Engineer: The site on peptidyl-prolyl cis-trans isomerase C poses a mixed chemical problem. A helix offers small greasy patches between polar groups and a lysine, and the neighbouring loops carry acids, an arginine and a phenylalanine. A binder has to pair charges of both signs and still fill the greasy gaps. The sequences come first, with residues counted straight along each chain.

Target: MVPMLLGWHGDDSMAIRRAHASHILLRQKSDAVRILSEIQEAKKPLKVFEKAAKKHSKCPSGQRGGDLGWFHERQMAREFSAACFEQPLKEVDRFVKTEFGYHLIWVHERDE

Starting antibody, heavy and light variable domains: VH: EVQLVESGGGLVKPGGSLKLSCTASGFTFSNKRMSWVRQTPEKRLEWVAFIRKDGKSKYYPDTVKGRFTISRDNAENTLYLQMSSLKSEDTAIYYCARLDNTHFAYWGLGTTLTVSS VL: DIQMTQSPSSLSASLGGRVTITCKASQDLDEFLAWYQHKPGKGPRLLIHYIDVLLPGIPSRFSGSGSGRDYSFSISNLEPEDVATYYCLQSYRLYSFGAGTKLELK

Co-folded model of the target and the binder:
Amino acid sequence: MVPMLLGWHGDDSMAIRRAHASHILLRQKSDAVRILSEIQEAKKPLKVFEKAAKKHSKCPSGQRGGDLGWFHERQMAREFSAACFEQPLKEVDRFVKTEFGYHLIWVHERDE
Amino acid sequence: EVQLVESGGGLVKPGGSLKLSCTASGFTFSNKRMSWVRQTPEKRLEWVAFIRKDGKSKYYPDTVKGRFTISRDNAENTLYLQMSSLKSEDTAIYYCARLDNTHFAYWGLGTTLTVSS
Amino acid sequence: DIQMTQSPSSLSASLGGRVTITCKASQDLDEFLAWYQHKPGKGPRLLIHYIDVLLPGIPSRFSGSGSGRDYSFSISNLEPEDVATYYCLQSYRLYSFGAGTKLELK
Repeated sequence: MVPMLLGWHGDDSMAIRRAHASHILLRQKSDAVRILSEIQEAKKPLKVFEKAAKKHSKCPSGQRGGDLGWFHERQMAREFSAACFEQPLKEVDRFVKTEFGYHLIWVHERDE
Repeated sequence: EVQLVESGGGLVKPGGSLKLSCTASGFTFSNKRMSWVRQTPEKRLEWVAFIRKDGKSKYYPDTVKGRFTISRDNAENTLYLQMSSLKSEDTAIYYCARLDNTHFAYWGLGTTLTVSS
Repeated sequence: DIQMTQSPSSLSASLGGRVTITCKASQDLDEFLAWYQHKPGKGPRLLIHYIDVLLPGIPSRFSGSGSGRDYSFSISNLEPEDVATYYCLQSYRLYSFGAGTKLELK
């Protein structure tokens, strides 16, 4: 459970997209930039991502390699959800800033 | 060391076509997003195309959309820009660029396109 | 599209001095602003990304700052090799450059 990422819970009657994603939550921009580079340069980027999540993430999900499980687009902060449905699968292009800090996001799958 | 070498520039009449190439070395080309950026005679820098690692996701500004096509051959470590329906305002030095993080981190020396009657 | 207004268009300053260049964006860029140096006959060089993070090997006399829509780039202790044109770039939504600032030494 990752309540710090829960956002708006508005109109439940609308058709809602879902994603399975992992993330790393960081407080310092310098950490986000450094770790993003490490993931982008890795031969096995998911392994490096999961290791970095366990070592550095400020979210409880870090203990699970950053795994948030499945969520629908309205369950997370707006910026986080937008990134989950805009970025490519299994790739980290950029950090995403929210009120919680800096996120590196790995989208495993989407159900749209 | 990262190297990006552009080629294929030249003089073309308006309405014409030209294909630029960029040969990459010193890194795993298939693992990097790539871009074309141009410098106009007025010394403006303008982004003109972006392509993701798998060669399928491509993005363009409205000024070139429908006229320019970016592509890549990951087996040959080569990035391409196919340009058609060329206009005088396409006259520029065209740079190949590699993205690291979210920014154009490595650039070639450029190849010059002149579109003139 | 995000428009970048860069000023001034040109600067002249003395060796050892300090200059500041500004970029104003048409909308908030969050952290997605970079600064480039460009010399004739060469490709542009990335100096700073994410507003204020220097790339490896870039001297600390280069600095960046700003937030929201307003961003600044400074060079202190100007050296002869700093003669170049400087550009800001937003990467928040696709890519747009400022018009450039030509720096000359007196």

Analyst: Structures and binding changes here all come from computation; nothing is measured in a lab. In the starting model, heavy-chain K32, R33 and R52 face the target acids E41, E91 and D93. Heavy-chain N101 sits against the helix at L36, S37 and Q40. Light-chain E31 and D52 pair with target K29, while light-chain Y50 and F32 cover F95. That is the first working design.

Engineer: The first mutant combines heavy-chain K53->Y, heavy-chain N101->F and light-chain F32->P. K53 lies on target E91, N101 packs on L36 and hydrogen-bonds S37 and Q40, and F32 covers R94 and F95. Is this mutant going to bind the target worse?

Analyst: Yes, worse, by prediction. Y53 and P32 lose steady contact. F101 still packs on the helix but drops the hydrogen bond to S37, which a purely greasy ring cannot replace. That is a likely part of the cost, though the three substitutions can't be separated. The working design stays.

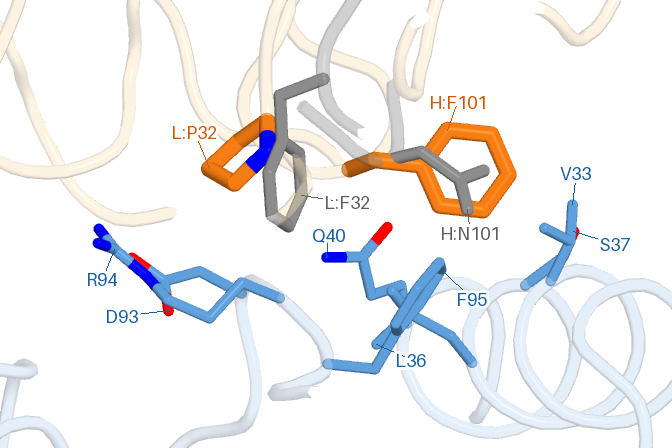
Heavy-chain N101->F and light-chain F32->P near target L36, S37, Q40, R94 and F95, with old side chains gray, new ones orange and target residues blue. Each close-up shows one of several predicted models, with close polar atoms joined by dashes; the text counts only contacts that most of the models share.

Engineer: Next come heavy-chain R33->Q, heavy-chain R52->K and light-chain Y50->F. R33 pairs with D93, R52 with E91 and D93, and Y50 packs on K29, V33 and F95. What would you expect if these were applied and tested against the target?

Analyst: Expect weaker binding, likely. Q33 has no steady contact, and K52 keeps E91 but loses D93. F50 still packs on V33 and F95. The probable reason is that D93 is left without a positive partner, though F50 may contribute. Nothing is carried forward.

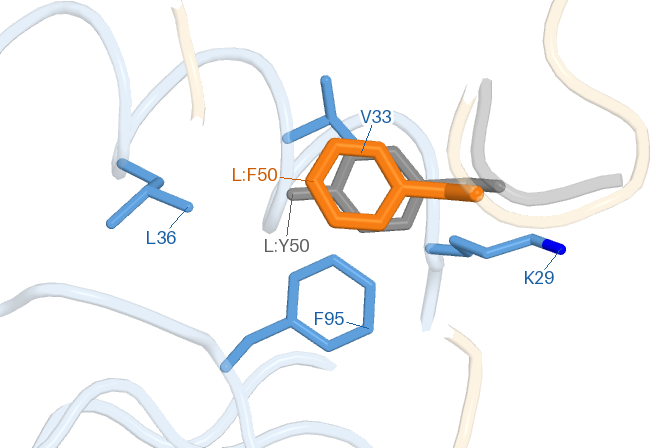
Light-chain Y50->F beside target K29, V33, L36 and F95.

Engineer: Now three light-chain substitutions: Y50->L, I51->T and Y92->L. Y50 has the contacts just described, I51 only grazes K29, and the backbone of Y92 hydrogen-bonds R94. I need a binder at least as good as the working design. Does this mutant clear that bar?

Analyst: No, it is predicted to fall far short. The model doesn't settle on a placement for the new side chains, so there are no new contacts to read. Replacing two aromatic, partly polar tyrosines with leucine may be the problem, but the set can't be untangled. The working design is unchanged.

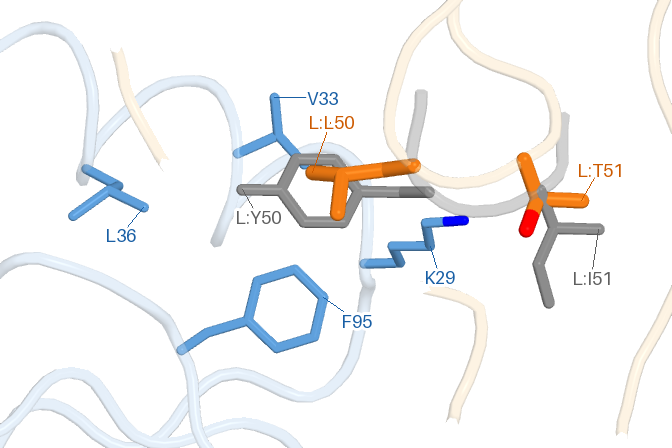
Light-chain Y50->L and I51->T near target K29, V33, L36 and F95.

Engineer: Heavy-chain R33->K, heavy-chain T102->R and light-chain S91->E are next. R33 pairs with D93, T102 packs on R94, and the backbone of S91 hydrogen-bonds R94. Tighter or looser binding?

Analyst: Much looser, in the model's view. Again the interface has no reliable placement. K33 keeps its positive charge, so charge alone at that position doesn't rescue the mutant. R102 would bring a second positive charge towards target R94, a plausible clash, but no single substitution can be blamed. The working design stands.

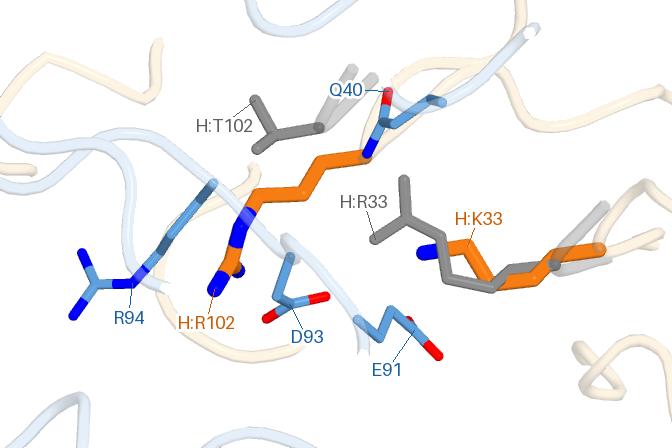
Heavy-chain R33->K and T102->R near target Q40, E91, D93 and R94.

Engineer: A single substitution: heavy-chain D100->L. D100 is an acid sitting close to another acid, target E41. Is the mutant going to bind the target worse?

Analyst: No, about equally, by prediction. L100 only grazes S37, Q40 and E41. Removing the like charge should help, and heavy-chain R98 now pairs with E41, but heavy-chain K53 lets go of E91. Those changes may roughly cancel. The substitution isn't adopted here.

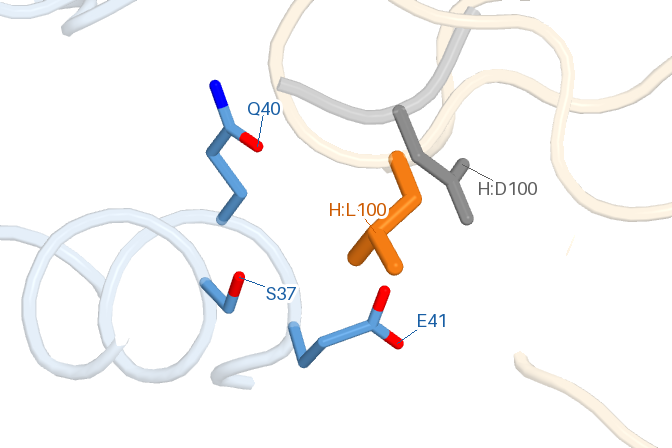
Heavy-chain D100->L near target S37, Q40 and E41.

Engineer: Now light-chain E31->D, alone. E31 forms salt bridges with K29 and K97 and packs on F95. What would you expect from it?

Analyst: Expect weaker binding, probably. D31 keeps both salt bridges and the F95 contact, and also packs on K29, so the contact list doesn't explain the predicted loss. The shorter side chain may simply suit the spot less well. E31 stays in the working design.

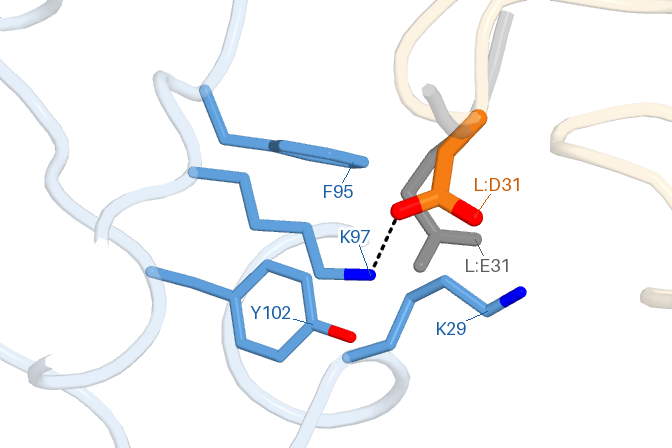
Light-chain E31->D near target K29, F95, K97 and Y102.

Engineer: This mutant brings back heavy-chain D100->L, with heavy-chain H103->A and light-chain F32->Y. D100 sits near E41, H103 has no steady target contact, and F32 packs on R94 and F95. Does it at least match the working design?

Analyst: Yes, and it surpasses it by a wide predicted margin. L100 now packs on S37 and E41, Y32 stays on R94, and A103 touches nothing steadily. Heavy-chain N31 reaches the backbone of K43, and R33 gains a hydrogen bond to Q40. Greasy contact in place of charge repulsion is a likely help, but D100->L alone gives no clear change, so the gain belongs to the combination. All three substitutions are carried forward.

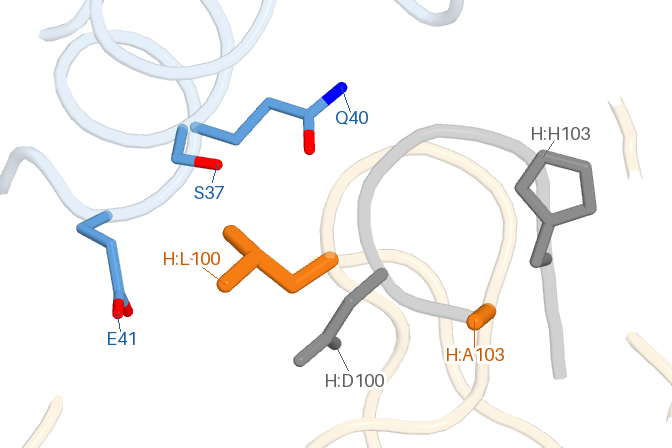
Heavy-chain D100->L and H103->A near target S37, Q40 and E41.

Engineer: On that new working design, take heavy-chain K32->N, heavy-chain K53->R and light-chain H49->Q. K32 packs on E41 and hydrogen-bonds the backbone of A42. K53 packs on E91 and hydrogen-bonds the backbone of K90. H49 packs on V33. Tighter or looser?

Analyst: Neither, really, according to the prediction. N32 and Q49 barely make contact, while R53 forms a salt bridge with E91. A new charge pair may offset what the other two positions give up. The working design is kept.

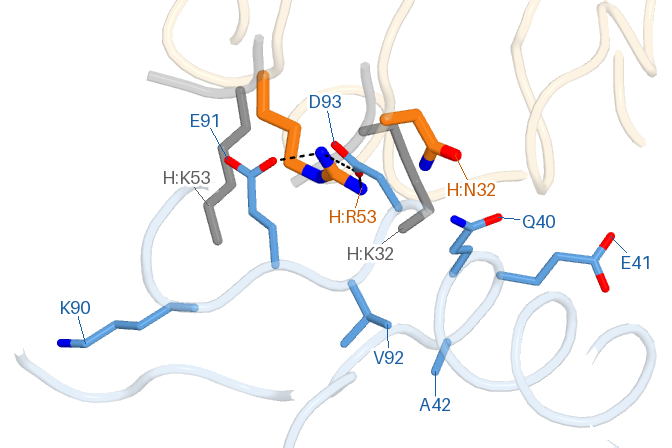
Heavy-chain K32->N and K53->R near target Q40, E41, A42, K90, E91, V92 and D93.

Engineer: Next, heavy-chain K53->F with light-chain V53->Y and S91->Y. K53 has its E91 and K90 contacts, light-chain V53 grazes K29 and V33, and the backbone of S91 hydrogen-bonds R94. Is this mutant going to bind the target worse?

Analyst: Yes, far worse, by prediction, and without a dependable placement for the new rings. Three bulky aromatics arriving together may crowd the interface, but which one matters most is unknown. None is kept.

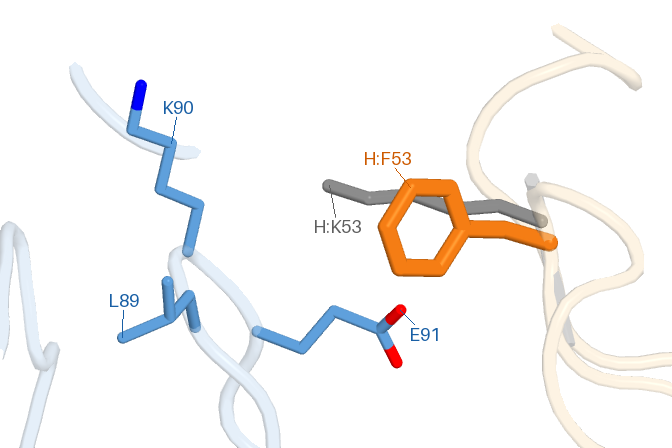
Heavy-chain K53->F laid onto the earlier design's pose, near target L89, K90 and E91.

Engineer: Back to one position: light-chain E31->N. In the working design E31 pairs with K29 and packs on F95. What would you expect?

Analyst: Expect much weaker binding, likely. N31 still hydrogen-bonds K29 and packs on F95, so the clearest local change is the lost negative charge opposite a lysine, the probable reason. Heavy-chain N101 also loses its hydrogen bond to the backbone of V33. E31 remains.

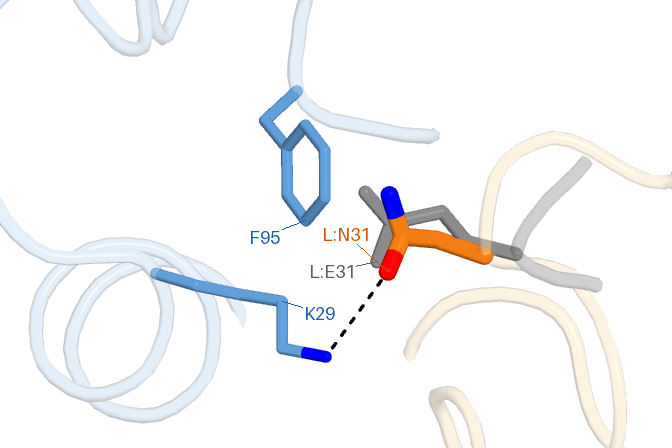
Light-chain E31->N near target K29 and F95.

Engineer: Then heavy-chain T28->I, heavy-chain L100->S and light-chain E31->A together. T28 grazes K43, L100 packs on S37 and E41, and E31 holds K29 and F95. Does this one match the working design?

Analyst: No, it is predicted to fall far short. I28 packs on K43, but S100 and A31 barely touch the target. The missing acid opposite K29 is a likely contributor, in line with the asparagine result, and the lost greasy contact at 100 may add to it. The working design holds.

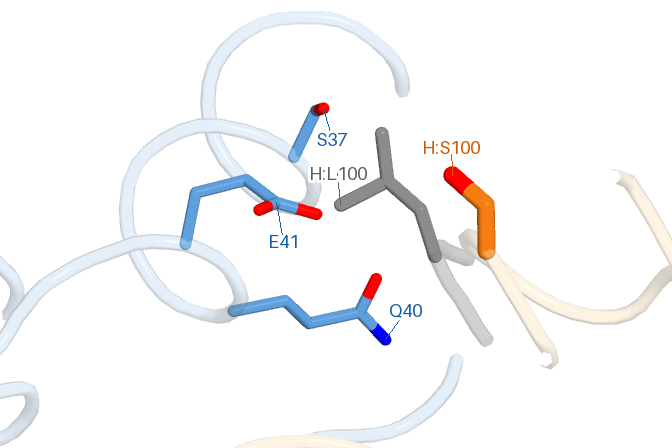
Heavy-chain L100->S near target S37, Q40 and E41.

Engineer: Light-chain Y50->F now comes alone. Y50 packs on V33 and F95, and its backbone hydrogen-bonds K29. Tighter or looser binding?

Analyst: Much looser, by prediction. F50 keeps those contacts and even adds L36, so its own contacts don't explain the loss. Only the hydroxyl is gone, which suggests that its polarity matters. Across the interface, heavy-chain K32 and Y106 stop packing on E41. Y50 stays.

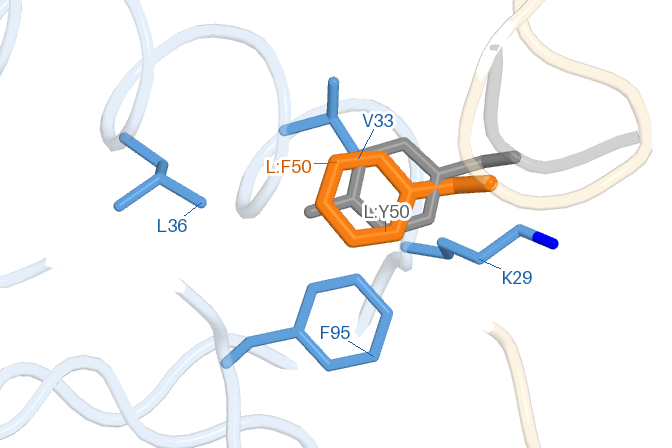
Light-chain Y50->F near target K29, V33, L36 and F95.

Engineer: Heavy-chain N101->H, alone. N101 packs on L36 and hydrogen-bonds S37, Q40 and the backbone of V33. Is the mutant going to bind the target worse?

Analyst: No, better, in the prediction. H101 keeps all of those contacts and also packs on V33. A larger ring that is still polar probably covers more of the helix without giving up the hydrogen bonds. H101 joins the working design.

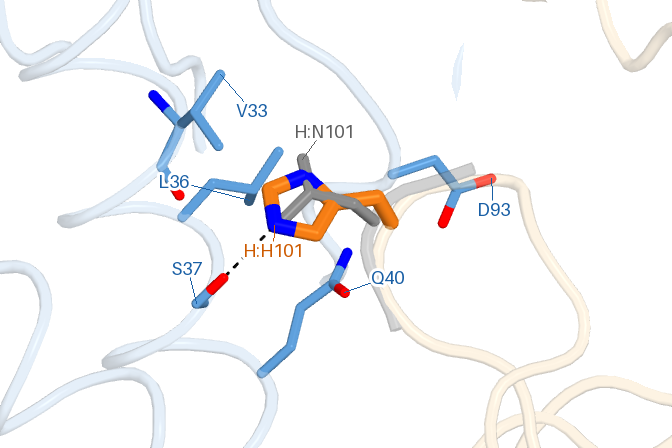
Heavy-chain N101->H near target V33, L36, S37, Q40 and D93.

Engineer: Now heavy-chain K53->P. K53 packs on E91 and hydrogen-bonds the backbone of K90. What would you expect if it were applied?

Analyst: Expect stronger binding, probably. P53 still packs on E91 but gives up the hydrogen bond to K90, so the contacts don't explain the gain. Proline's rigidity may help hold the loop ready. P53 is carried forward.

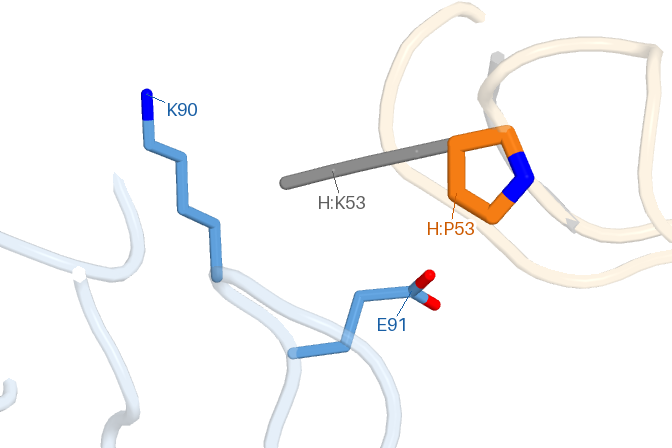
Heavy-chain K53->P near target K90 and E91.

Engineer: The same position again: heavy-chain P53->Y. P53 packs on E91. Does the mutant do at least as well as the working design?

Analyst: No, it is predicted to fall short. Y53 also packs on E91, but R33 and R52 both lose their salt bridges with D93. The larger side chain may disturb its charged neighbours. P53 stays.

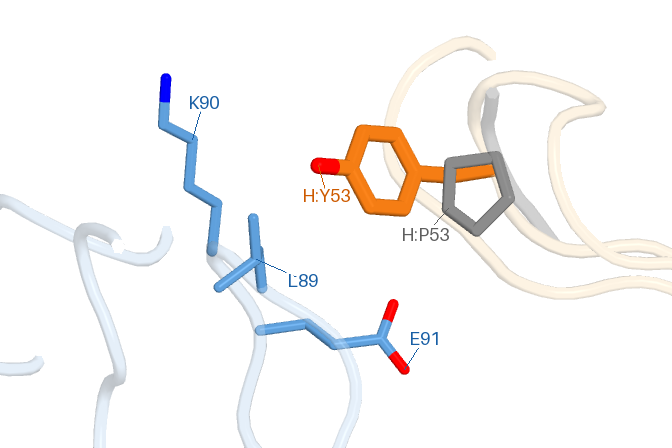
Heavy-chain P53->Y near target L89, K90 and E91.

Engineer: Heavy-chain K32->R and R33->M, with light-chain Y32->L. K32 packs on E41 and reaches the backbone of A42, R33 holds D93 and Q40, and light-chain Y32 packs on R94. Tighter or looser?

Analyst: Much looser, as modelled. R32 pairs with E41 and L32 still packs on R94, but M33 only grazes its neighbours, and R52 also loses D93. An uncharged side chain facing D93 is the likely weak point, though the substitutions come as a set. The working design is unchanged.

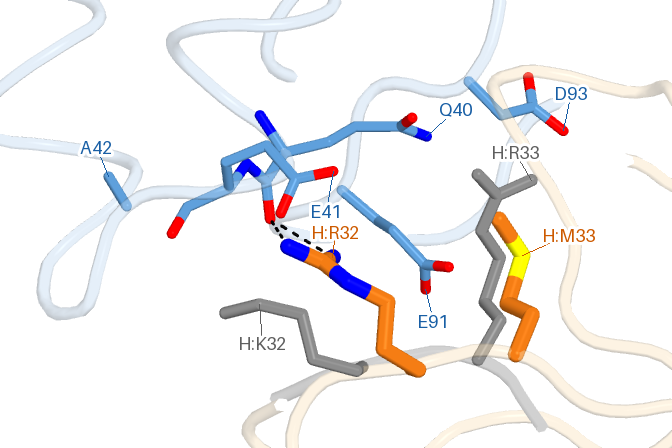
Heavy-chain K32->R and R33->M near target Q40, E41, A42, E91 and D93.

Engineer: Light-chain E31->D returns, now on the improved design. E31 packs on K29 and F95 and pairs with K29. Is this mutant going to bind worse?

Analyst: No, about equally, by prediction. D31 loses the packing but keeps the salt bridge, which suggests that the negative charge is the main need here. With no gain, E31 is retained.

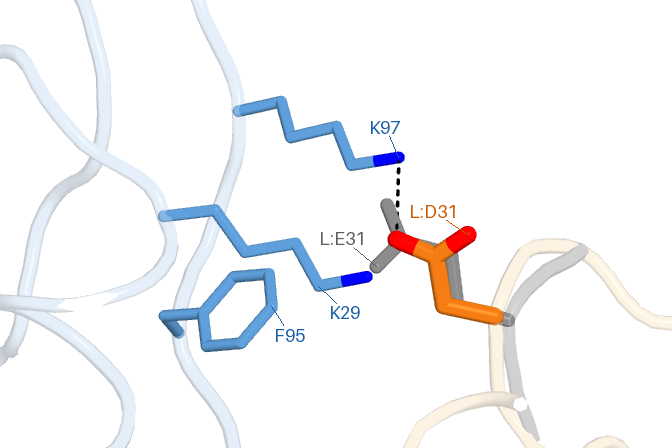
Light-chain E31->D near target K29, F95 and K97.

Engineer: And heavy-chain K32->H? K32 packs on E41 and hydrogen-bonds the backbone of A42.

Analyst: Expect roughly unchanged binding. H32 only grazes Q40 and E41, while light-chain D52 regains a salt bridge with K29. That new charge pair may make up for the weaker contact at 32. K32 stays.

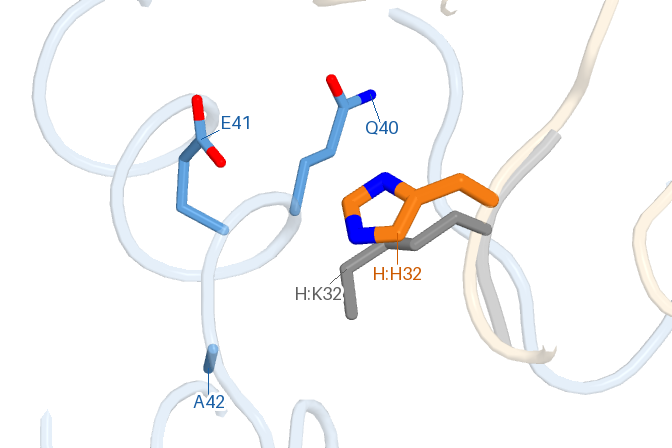
Heavy-chain K32->H near target Q40, E41 and A42.

Engineer: So which design is the overall best?

Analyst: The one with heavy-chain K53->P, D100->L, N101->H and H103->A, plus light-chain F32->Y. It is predicted to bind far better than the start, though whether it really binds is unknown.

Final design: VH: EVQLVESGGGLVKPGGSLKLSCTASGFTFSNKRMSWVRQTPEKRLEWVAFIRPDGKSKYYPDTVKGRFTISRDNAENTLYLQMSSLKSEDTAIYYCARLLHTAFAYWGLGTTLTVSS VL: DIQMTQSPSSLSASLGGRVTITCKASQDLDEYLAWYQHKPGKGPRLLIHYIDVLLPGIPSRFSGSGSGRDYSFSISNLEPEDVATYYCLQSYRLYSFGAGTKLELK

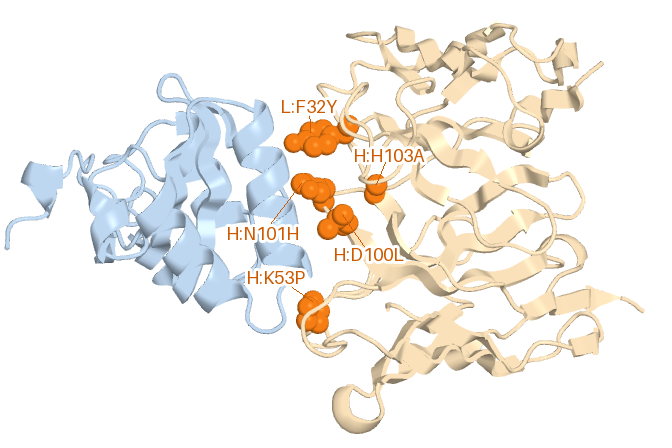
The whole final complex, with the target pale blue, the binder pale orange and the side chains that differ from the start as orange spheres.

Engineer: What does this target want from a binder?

Analyst: On the light chain, the predictions favor an acid at 31 opposite K29. Glutamate does at least as well as aspartate, while asparagine is much worse. They favor tyrosine at 50 over phenylalanine, even though the listed contacts hardly differ. At 32, tyrosine belongs to the best combination, but its own share is unknown.

On the heavy chain, they favor a ring at 101 that is both polar and able to pack, as histidine is. Phenylalanine there appears only in a losing set. At 53, compact proline is preferred over lysine and tyrosine. Arginine at 33 and 52 faces D93 and E91, and every set that replaces either one loses, though neither is tested alone. Leucine at 100 removes a like charge near E41, but it is neutral alone and pays off only in company. Position 32 is forgiving, since histidine matches lysine.

What to avoid is losing the acid facing K29, stripping the hydroxyl from light-chain Y50, or placing a bulky aromatic at heavy-chain 53. More tentatively, since they are seen only in mixed sets, leave heavy-chain T102 and light-chain S91 beside R94 as they are.